# Reshaping a minibinder for an AlpA family transcriptional regulator

The target is an AlpA family transcriptional regulator from an unclassified Janthinobacterium, possibly a single domain of it.

Target sequence: MSARISLLEKSAVTQRLGICERTLENLVKAQKFPRGLKLGKNIVWDEVAVEKWLANALEPQLNWSPPQRPRKSARFG

Starting minibinder, 93 residues: SSKKEAIKKLFLQHVKEGPEMMEEFKEKAKEMRKKNGEDKKPSAKEMQDDLKDLKEMGLPPEQMARYMFIIYLYYGGNPDAFAIMMKFIESLD

Predicted starting complex, target first:
């Protein structure tokens, strides 16, 4: 399973994230999204790395709760 | 160092465990090279440049080894590519 190679070109990454290519490029430049792997003239992303980044980016939203809770409802980490 | 040794072990494990994936990816690599006008024989310099870029990414050993394996296959997964990879591993740390 982990040995299977699935690589995403820039357009597939942008479609998955729901952003435009300019936004993706800015995120990479700002080190907020992983750099693509250089393969000759191509830049590609490992699908596993993209999915891991996306899961990590969504975790605060998945754990979000209304502020009515008496304890911390939006926990960092 | 232990990081270099971990990377080498993981890379060699990929080489041993992935024969069917190697053939599937080699065909995809041919298509990628043809699409960009790179259908001539890949050069050692091109592979070394990609590995230099990979080294600069500063990845943990597991991801590093996985990307090394992808580069190795992209450049043919053959004894010449393997020799380049072994020299690259020696340059780590």
């Amino acid at each position: 399973m982990s040995a299977r190679i699935s690589l995403l070109e820039k357009s597939a990454v942008t479609q998955r994230l729901g952003i435009c290519e300019r936004t993706l490029e800015n995120l990479v430049k700002a080190q907020k999204f992983p750099r693509g792997l250089k393969l000759g003239k191509n830049i590609v992303w490992d699908e596993v790395a993209v999915e891991k980044w996306l899961a990590n980016a969504l975790e605060p939203q998945l754990n979000w709760s209304p502020p009515q809770r008496p304890r911390k409802s939006a926990r960092f980490g | 160092s232990s990081k270099k040794e971990a990377i080498k072990k993981l890379f060699l494990q990929h080489v041993k465990e992935g024969p069917e994936m190697m053939e599937e990816f080699k065909e995809k690599a041919k298509e990628m090279r043809k699409k960009n006008g790179e259908d001539k024989k890949p050069s050692a310099k091109e592979m070394q440049d990609d590995l230099k870029d990979l080294k600069e990414m500063g990845l943990p050993p597991e991801q590093m080894a996985r990307y090394m394996f992808i580069i190795y296959l992209y450049y043919g997964g053959n004894p010449d590519a393997f020799a380049i990879m072994m020299k690259f591993i020696e340059s780590l740390d």

All structures and binding outcomes here are computational estimates, and none has been measured.

The binder's helix 4 lays Ile70, Ile71 and Tyr74 across a nonpolar patch formed by target Ile5, Leu7, Leu37 and Leu39, and Phe25 joins them from helix 2. Around this patch, binder Lys35, Asp50, Asp53 and Arg66 form salt bridges with target Glu9, Lys38, Arg35 and Asp46, respectively.

Each trial mutates the parent sequence, meaning the best design so far. Residues belong to the binder unless labelled as the target's.

## Trial 1

K28I/E38N/D53S/I71M, applied to the starting design, yields a binder predicted to be about equivalent. Ser53 gives up the salt bridge to target Arg35, Asn38 lets go of target Lys41, and Met71 keeps target Leu39 but loses target Leu37. These contacts seem expendable, and the parent sequence stays.

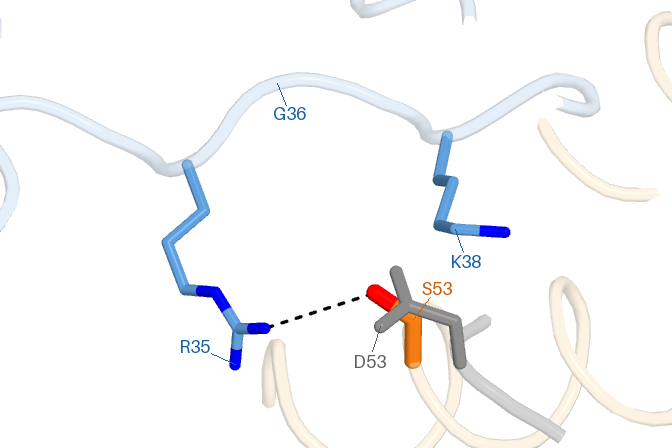
D53S beside target Arg35, Gly36 and Lys38, with the old side chain gray, the new one orange and target residues blue. The close-ups each come from a single predicted structure, whose polar contacts are dashed; the text follows the consensus of the predictions, so the two can differ.

## Trial 2

If you make D49A/D50L/I70K/L73I, predicted binding drops sharply. Leu50 cannot reproduce the aspartate's salt bridge to target Lys38 or its hydrogen bond to the target Gly40 backbone. Lys70 reaches target Asp46, but puts a charge where isoleucine covered the nonpolar patch. Either change could be costly. Positions 49 and 73 lose only glancing contacts.

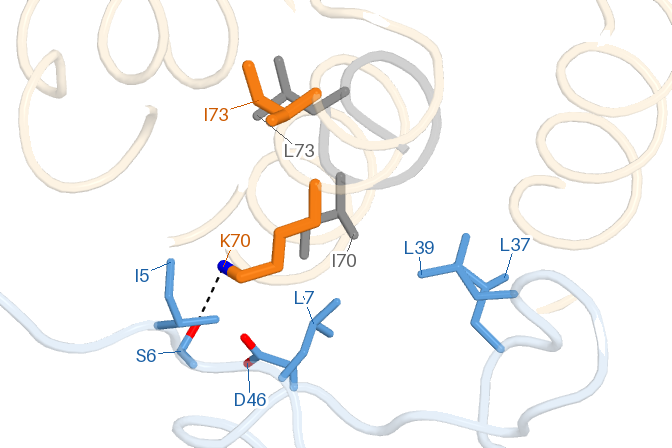
I70K and L73I with target Ile5, Leu7, Leu37, Leu39 and Asp46.

## Trial 3

What E38Q/Y74V does to modelled binding is weaken it greatly. Gln38 still rests on target Lys41 and Val74 on target Leu39, but their hydrogen bonds vanish, as do the salt bridges of Asp50 and Asp53. Trial 1 tolerates losing the same hydrogen bonds, so the missing aromatic bulk or the wider disturbance may matter more.

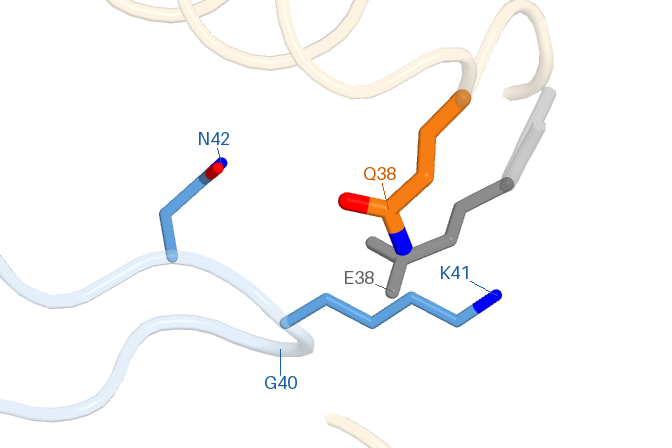
E38Q beside target Gly40, Lys41 and Asn42.

## Trial 4

As for F25Q/I71F, the binder ends up with far worse predicted binding. Gln25 trades aromatic packing against target Leu7 for hydrogen bonds to target Ile5 and Ser6. Phe71 keeps the isoleucine's partners, but neighbouring Ile70 loses target Leu37. Both polarity and crowding could be unsettling the nonpolar patch.

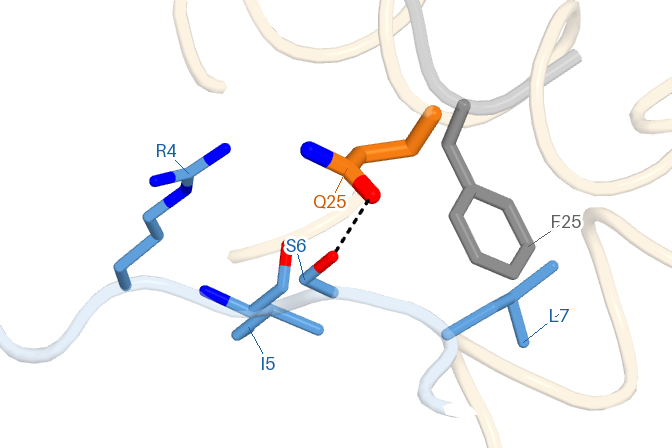
F25Q near target Ile5, Ser6 and Leu7, with the old binder laid onto the new pose.

## Trial 5

M21Q/R66Q, applied to the parent sequence, gives about the same computed affinity and is not kept. Gln21 retains target Ile5 and hydrogen-bonds to the target Ala3 backbone. Gln66 loses the arginine's salt bridge to target Asp46 and its hydrogen bond to the target Arg4 backbone. Either those bonds are dispensable or Gln21 compensates.

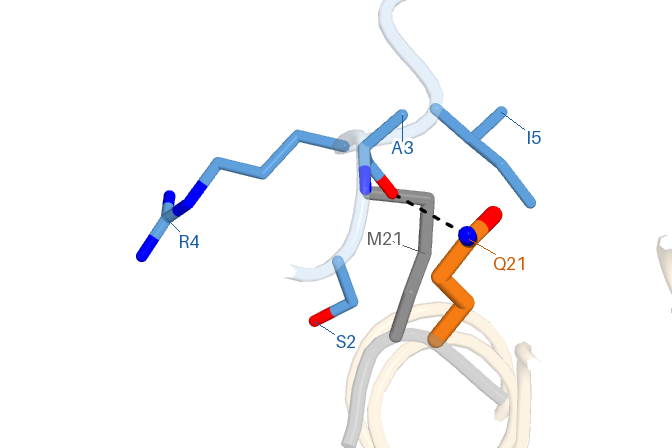
M21Q beside target Ser2, Ala3, Arg4 and Ile5.

## Trial 6

If you make M32L/K35H/M57Y/R66L, predicted binding goes down. Leu32 adds packing against target Glu9 and Val44, and Tyr57 spreads over target Arg35 to Leu37. However, His35 reduces the salt bridge with target Glu9 to a hydrogen bond, and Leu66 forfeits the arginine's polar bonds. The losses appear to outweigh the extra packing.

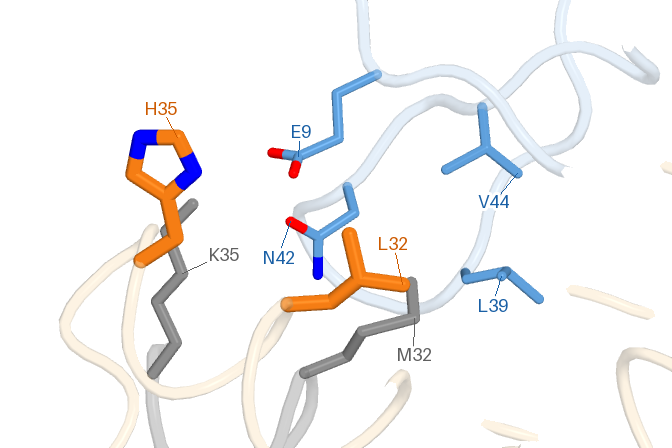
M32L and K35H with target Glu9, Leu39, Asn42 and Val44.

## Trial 7

What F25M/Y67N does to expected binding is leave it about as is. Met25 keeps target Leu7 but releases target Ile5, while Asn67 keeps target Leu37 but releases target Asp46. Neither aromatic ring looks essential here, and the parent sequence is unchanged.

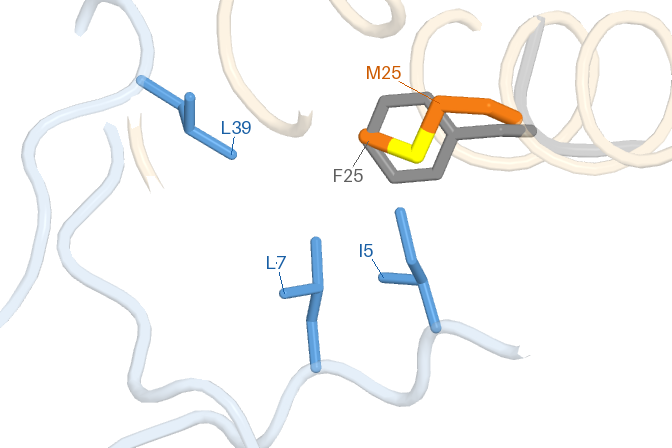
F25M beside target Ile5, Leu7 and Leu39.

## Trial 8

As for M32L/Y67N, the design is predicted to bind better, and it becomes the parent sequence. Where methionine touched only target Asn42, branched Leu32 also meets target Glu9 and Val44. Asn67 stays on target Leu37, and Ile70 takes up contact with target Asp46. A snugger fit at position 32 is plausible, though neither mutation is tested alone. Both have appeared in discarded combinations, so a set's outcome need not describe each member.

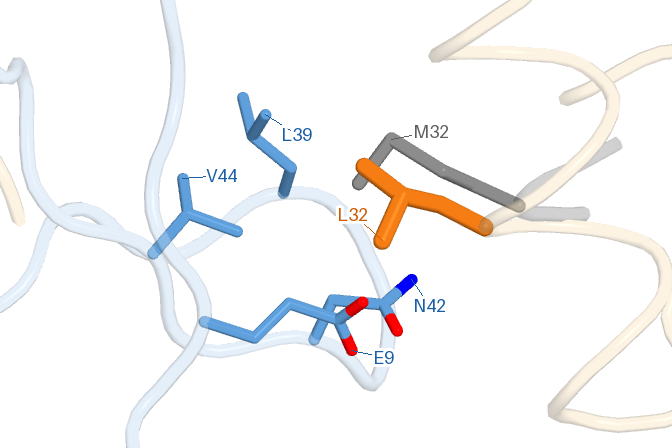
M32L among target Glu9, Leu39, Asn42 and Val44.

## Trial 9

D50L/M57Y, applied to the new parent sequence, yields a much looser binder in the model. Tyr57 adds a hydrogen bond to the target Arg35 backbone, but Leu50 loses the polar bonds to target Lys38 and Gly40 and merely brushes that strand. The echo of trial 2 suggests that Asp50 is an anchor.

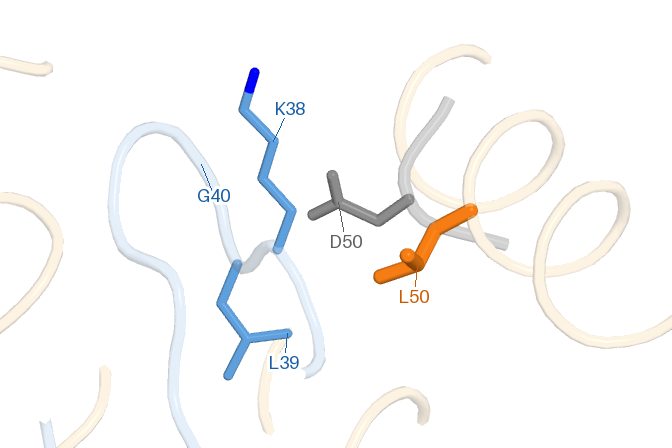
D50L beside target Lys38, Leu39 and Gly40.

## Trial 10

If you make F25M/R66Y/N67I/Y74I, computed binding falls steeply. The variant cannot be placed reliably on the target, so its contacts are unknown. Removing both Arg66, which pairs with target Asp46, and the Tyr74 ring over target Leu39 may take too much from helix 4.

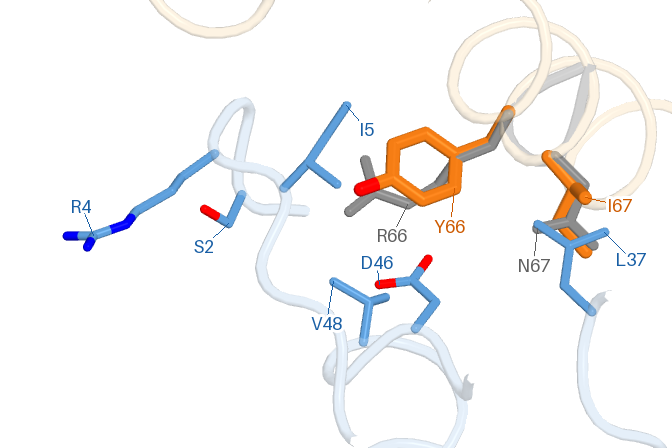
R66Y and N67I near target Arg4, Leu37 and Asp46, with the variant laid onto the earlier design's pose.

## Trial 11

What H14Y/E17D/M21E/N36S does to predicted binding is strengthen it, and all four mutations enter the parent sequence. Glu21 abandons the methionine's packing on target Ala3 to Ile5, but previously idle positions engage: Tyr14 meets target Ala3, and Asp17 meets target Met1 and Ser2. The Gly18 backbone also hydrogen-bonds to target Ser2 and Ala3. Ser36 swaps a hydrogen bond with target Asn42 for contact with target Lys41. The new hold on the target's N-terminus probably explains the gain, although no single mutation can be credited.

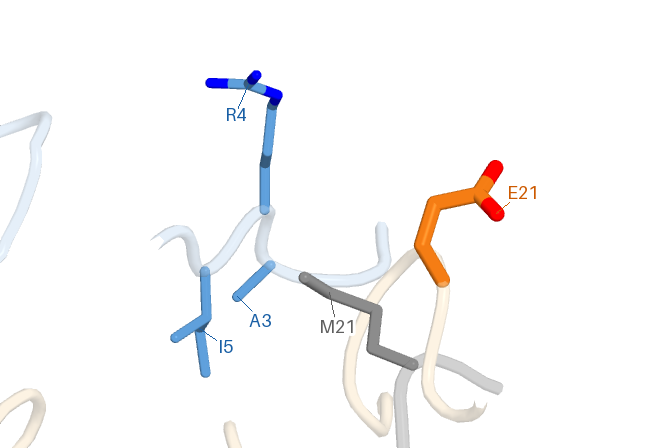
M21E beside target Ala3, Arg4 and Ile5.

## Trial 12

As for D17L/K35S/D50N/R66F, the binder is expected to bind far worse. The mutated positions lose their salt bridges to target Glu9, Lys38 and Asp46, and Leu17 and Gly18 release the target's N-terminus. Asn50 still hydrogen-bonds to the target backbone and Asp53 pairs with target Lys38, but this apparently cannot offset so many losses.

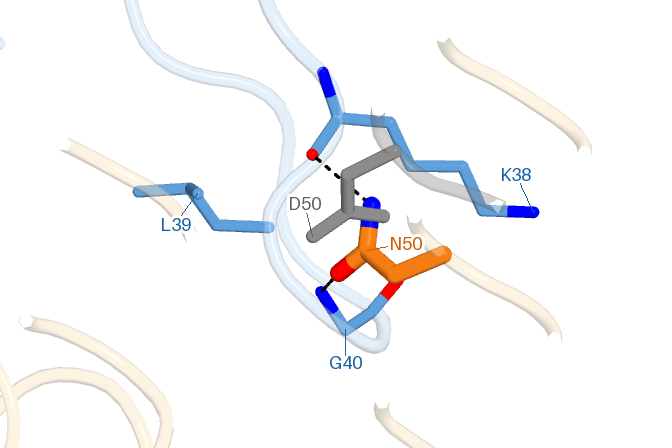
D50N beside target Lys38, Leu39 and Gly40.

## Trial 13

G18N/E24R, applied to the parent sequence, yields comparable predicted affinity and is not carried forward. Asn18 replaces the glycine's hydrogen bonds with bonds to the backbone of target Met1 and Ala3. Arg24 rests against target Arg4, bringing two positive charges together. Added contact and repulsion may roughly cancel.

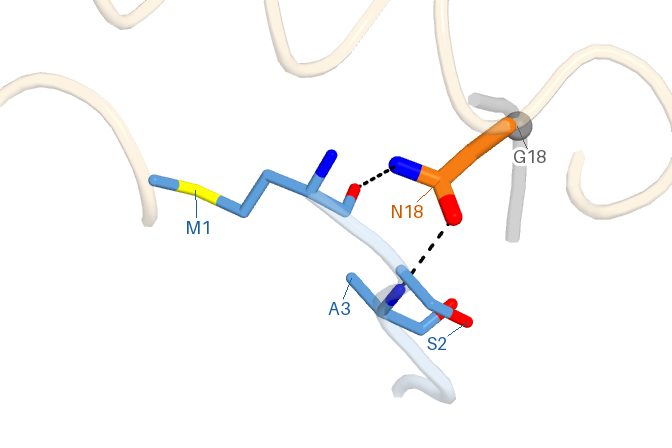
G18N beside target Met1, Ser2 and Ala3.

## Trial 14

If you make D17W/R66M/I71F/L73V, predicted binding goes far down. No dependable model of the complex emerges, so contacts cannot explain the drop. Methionine lacks the charge that paired with target Asp46, while tryptophan and phenylalanine might crowd the target's N-terminus and Leu37, respectively.

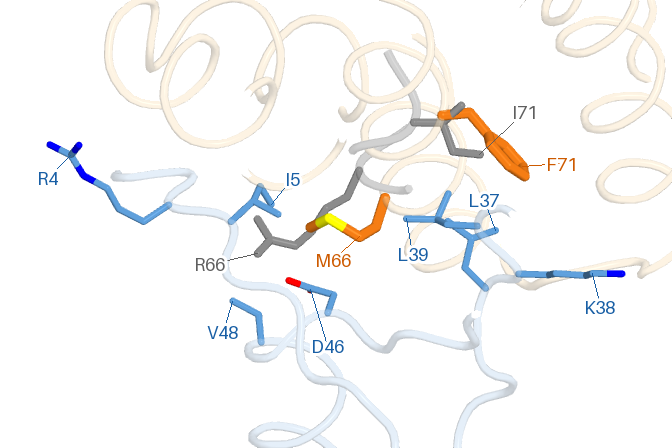
R66M and I71F with target Arg4, Leu37, Leu39 and Asp46.

## Trial 15

What K3R/E24R does to computed binding is weaken it. Position 3 has no lasting target contact before or after. Arg24 again approaches target Arg4, and Asp17 and Gly18 lose hydrogen bonds to target Ser2, although Glu21 gains contacts nearby. Repulsion may displace the target's N-terminus, an effect that Asn18 could have cushioned in trial 13.

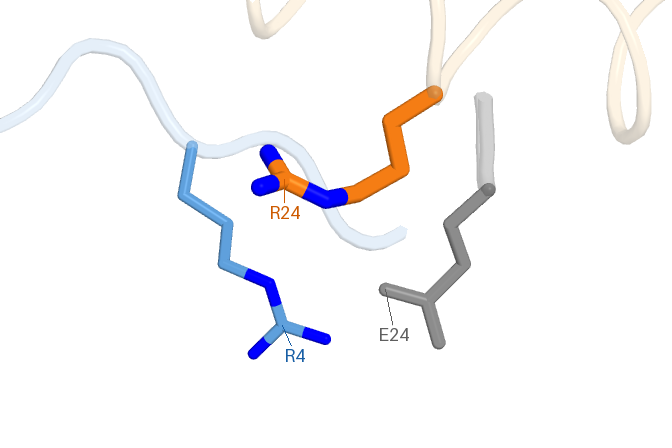
E24R near target Arg4, with the old binder laid onto the new pose.

## Trial 16

As for D17Y/S36I/D53R/N67R, the binder ends up with much poorer predicted binding. Its placement is too uncertain for contacts to be read. One possible cause is that Arg53 reverses the charge facing target Arg35 and Lys38, while Arg67 adds another positive charge beside nonpolar target Leu37.

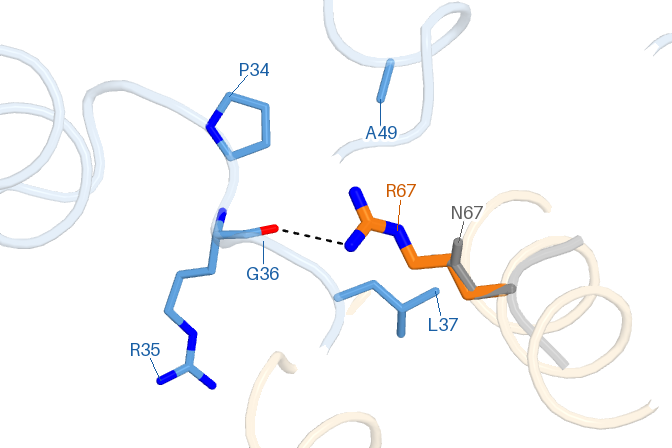
N67R with target Pro34, Arg35, Leu37 and Ala49.

## Trial 17

D17E/G18N/F25L/S36G, applied to the parent sequence, yields a binder predicted to be looser. Leu25 keeps target Ile5 and Leu7, but Gly36 only grazes target Lys41. Glu17 and Asn18 hydrogen-bond to the target's N-terminal backbone, while Glu20 loses its contacts there. That rearrangement, or glycine's tendency to loosen a helix, could account for the decline.

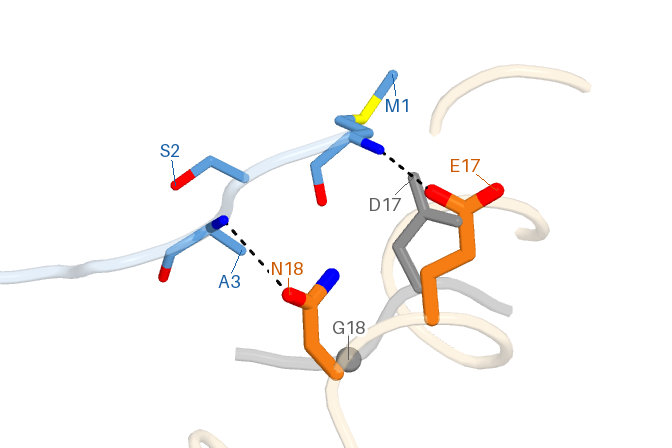
G18N and D17E beside target Met1, Ser2 and Ala3.

## The resulting design and what the target wants

The best design comes from trial 11 and carries H14Y/E17D/M21E/M32L/N36S/Y67N. It is predicted to bind far better than the starting design, and its interface is modelled with confidence.

Final sequence: SSKKEAIKKLFLQYVKDGPEEMEEFKEKAKELRKKSGEDKKPSAKEMQDDLKDLKEMGLPPEQMARNMFIIYLYYGGNPDAFAIMMKFIESLD

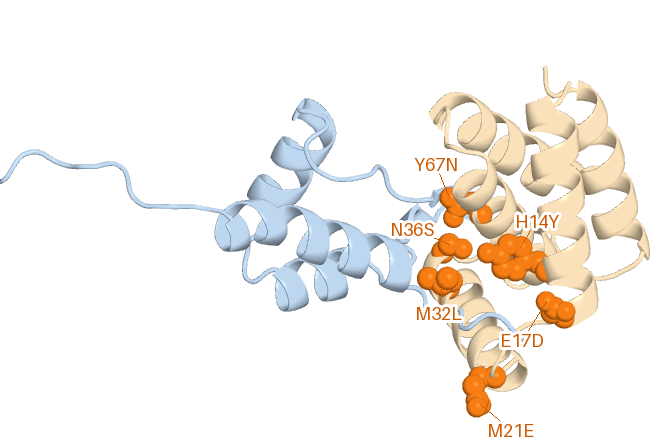
The whole final complex, with the target pale blue, the binder pale orange and side chains that differ from the start as orange spheres.

Because the mutations come in groups, preferences at single positions are inferences. The predictions favor a nonpolar centre over target Ile5, Leu7, Leu37 and Leu39, supplied by binder Phe25, Phe69, Ile70, Ile71 and Tyr74. Methionine can be tolerated at 25 or 71. Beside this centre, they favor Leu32 against target Val44, together with the small, polar Asn67.

Among polar contacts, Asp50 has the strongest case: it engages target Lys38 and Gly40, and every variant replacing it fares far worse. Position 66 suits arginine facing target Asp46 and can tolerate glutamine, while Lys35 complements target Glu9. The target's N-terminus offers further grip through binder Tyr14, Asp17 and the backbone of Gly18 and Glu20.

The predictions argue against glutamine at 25, lysine at 70, phenylalanine at 71, smaller aliphatic residues at 74 and hydrophobic residues at 66. They also favor keeping new positive charges away from target Arg4, Arg35 and Lys38.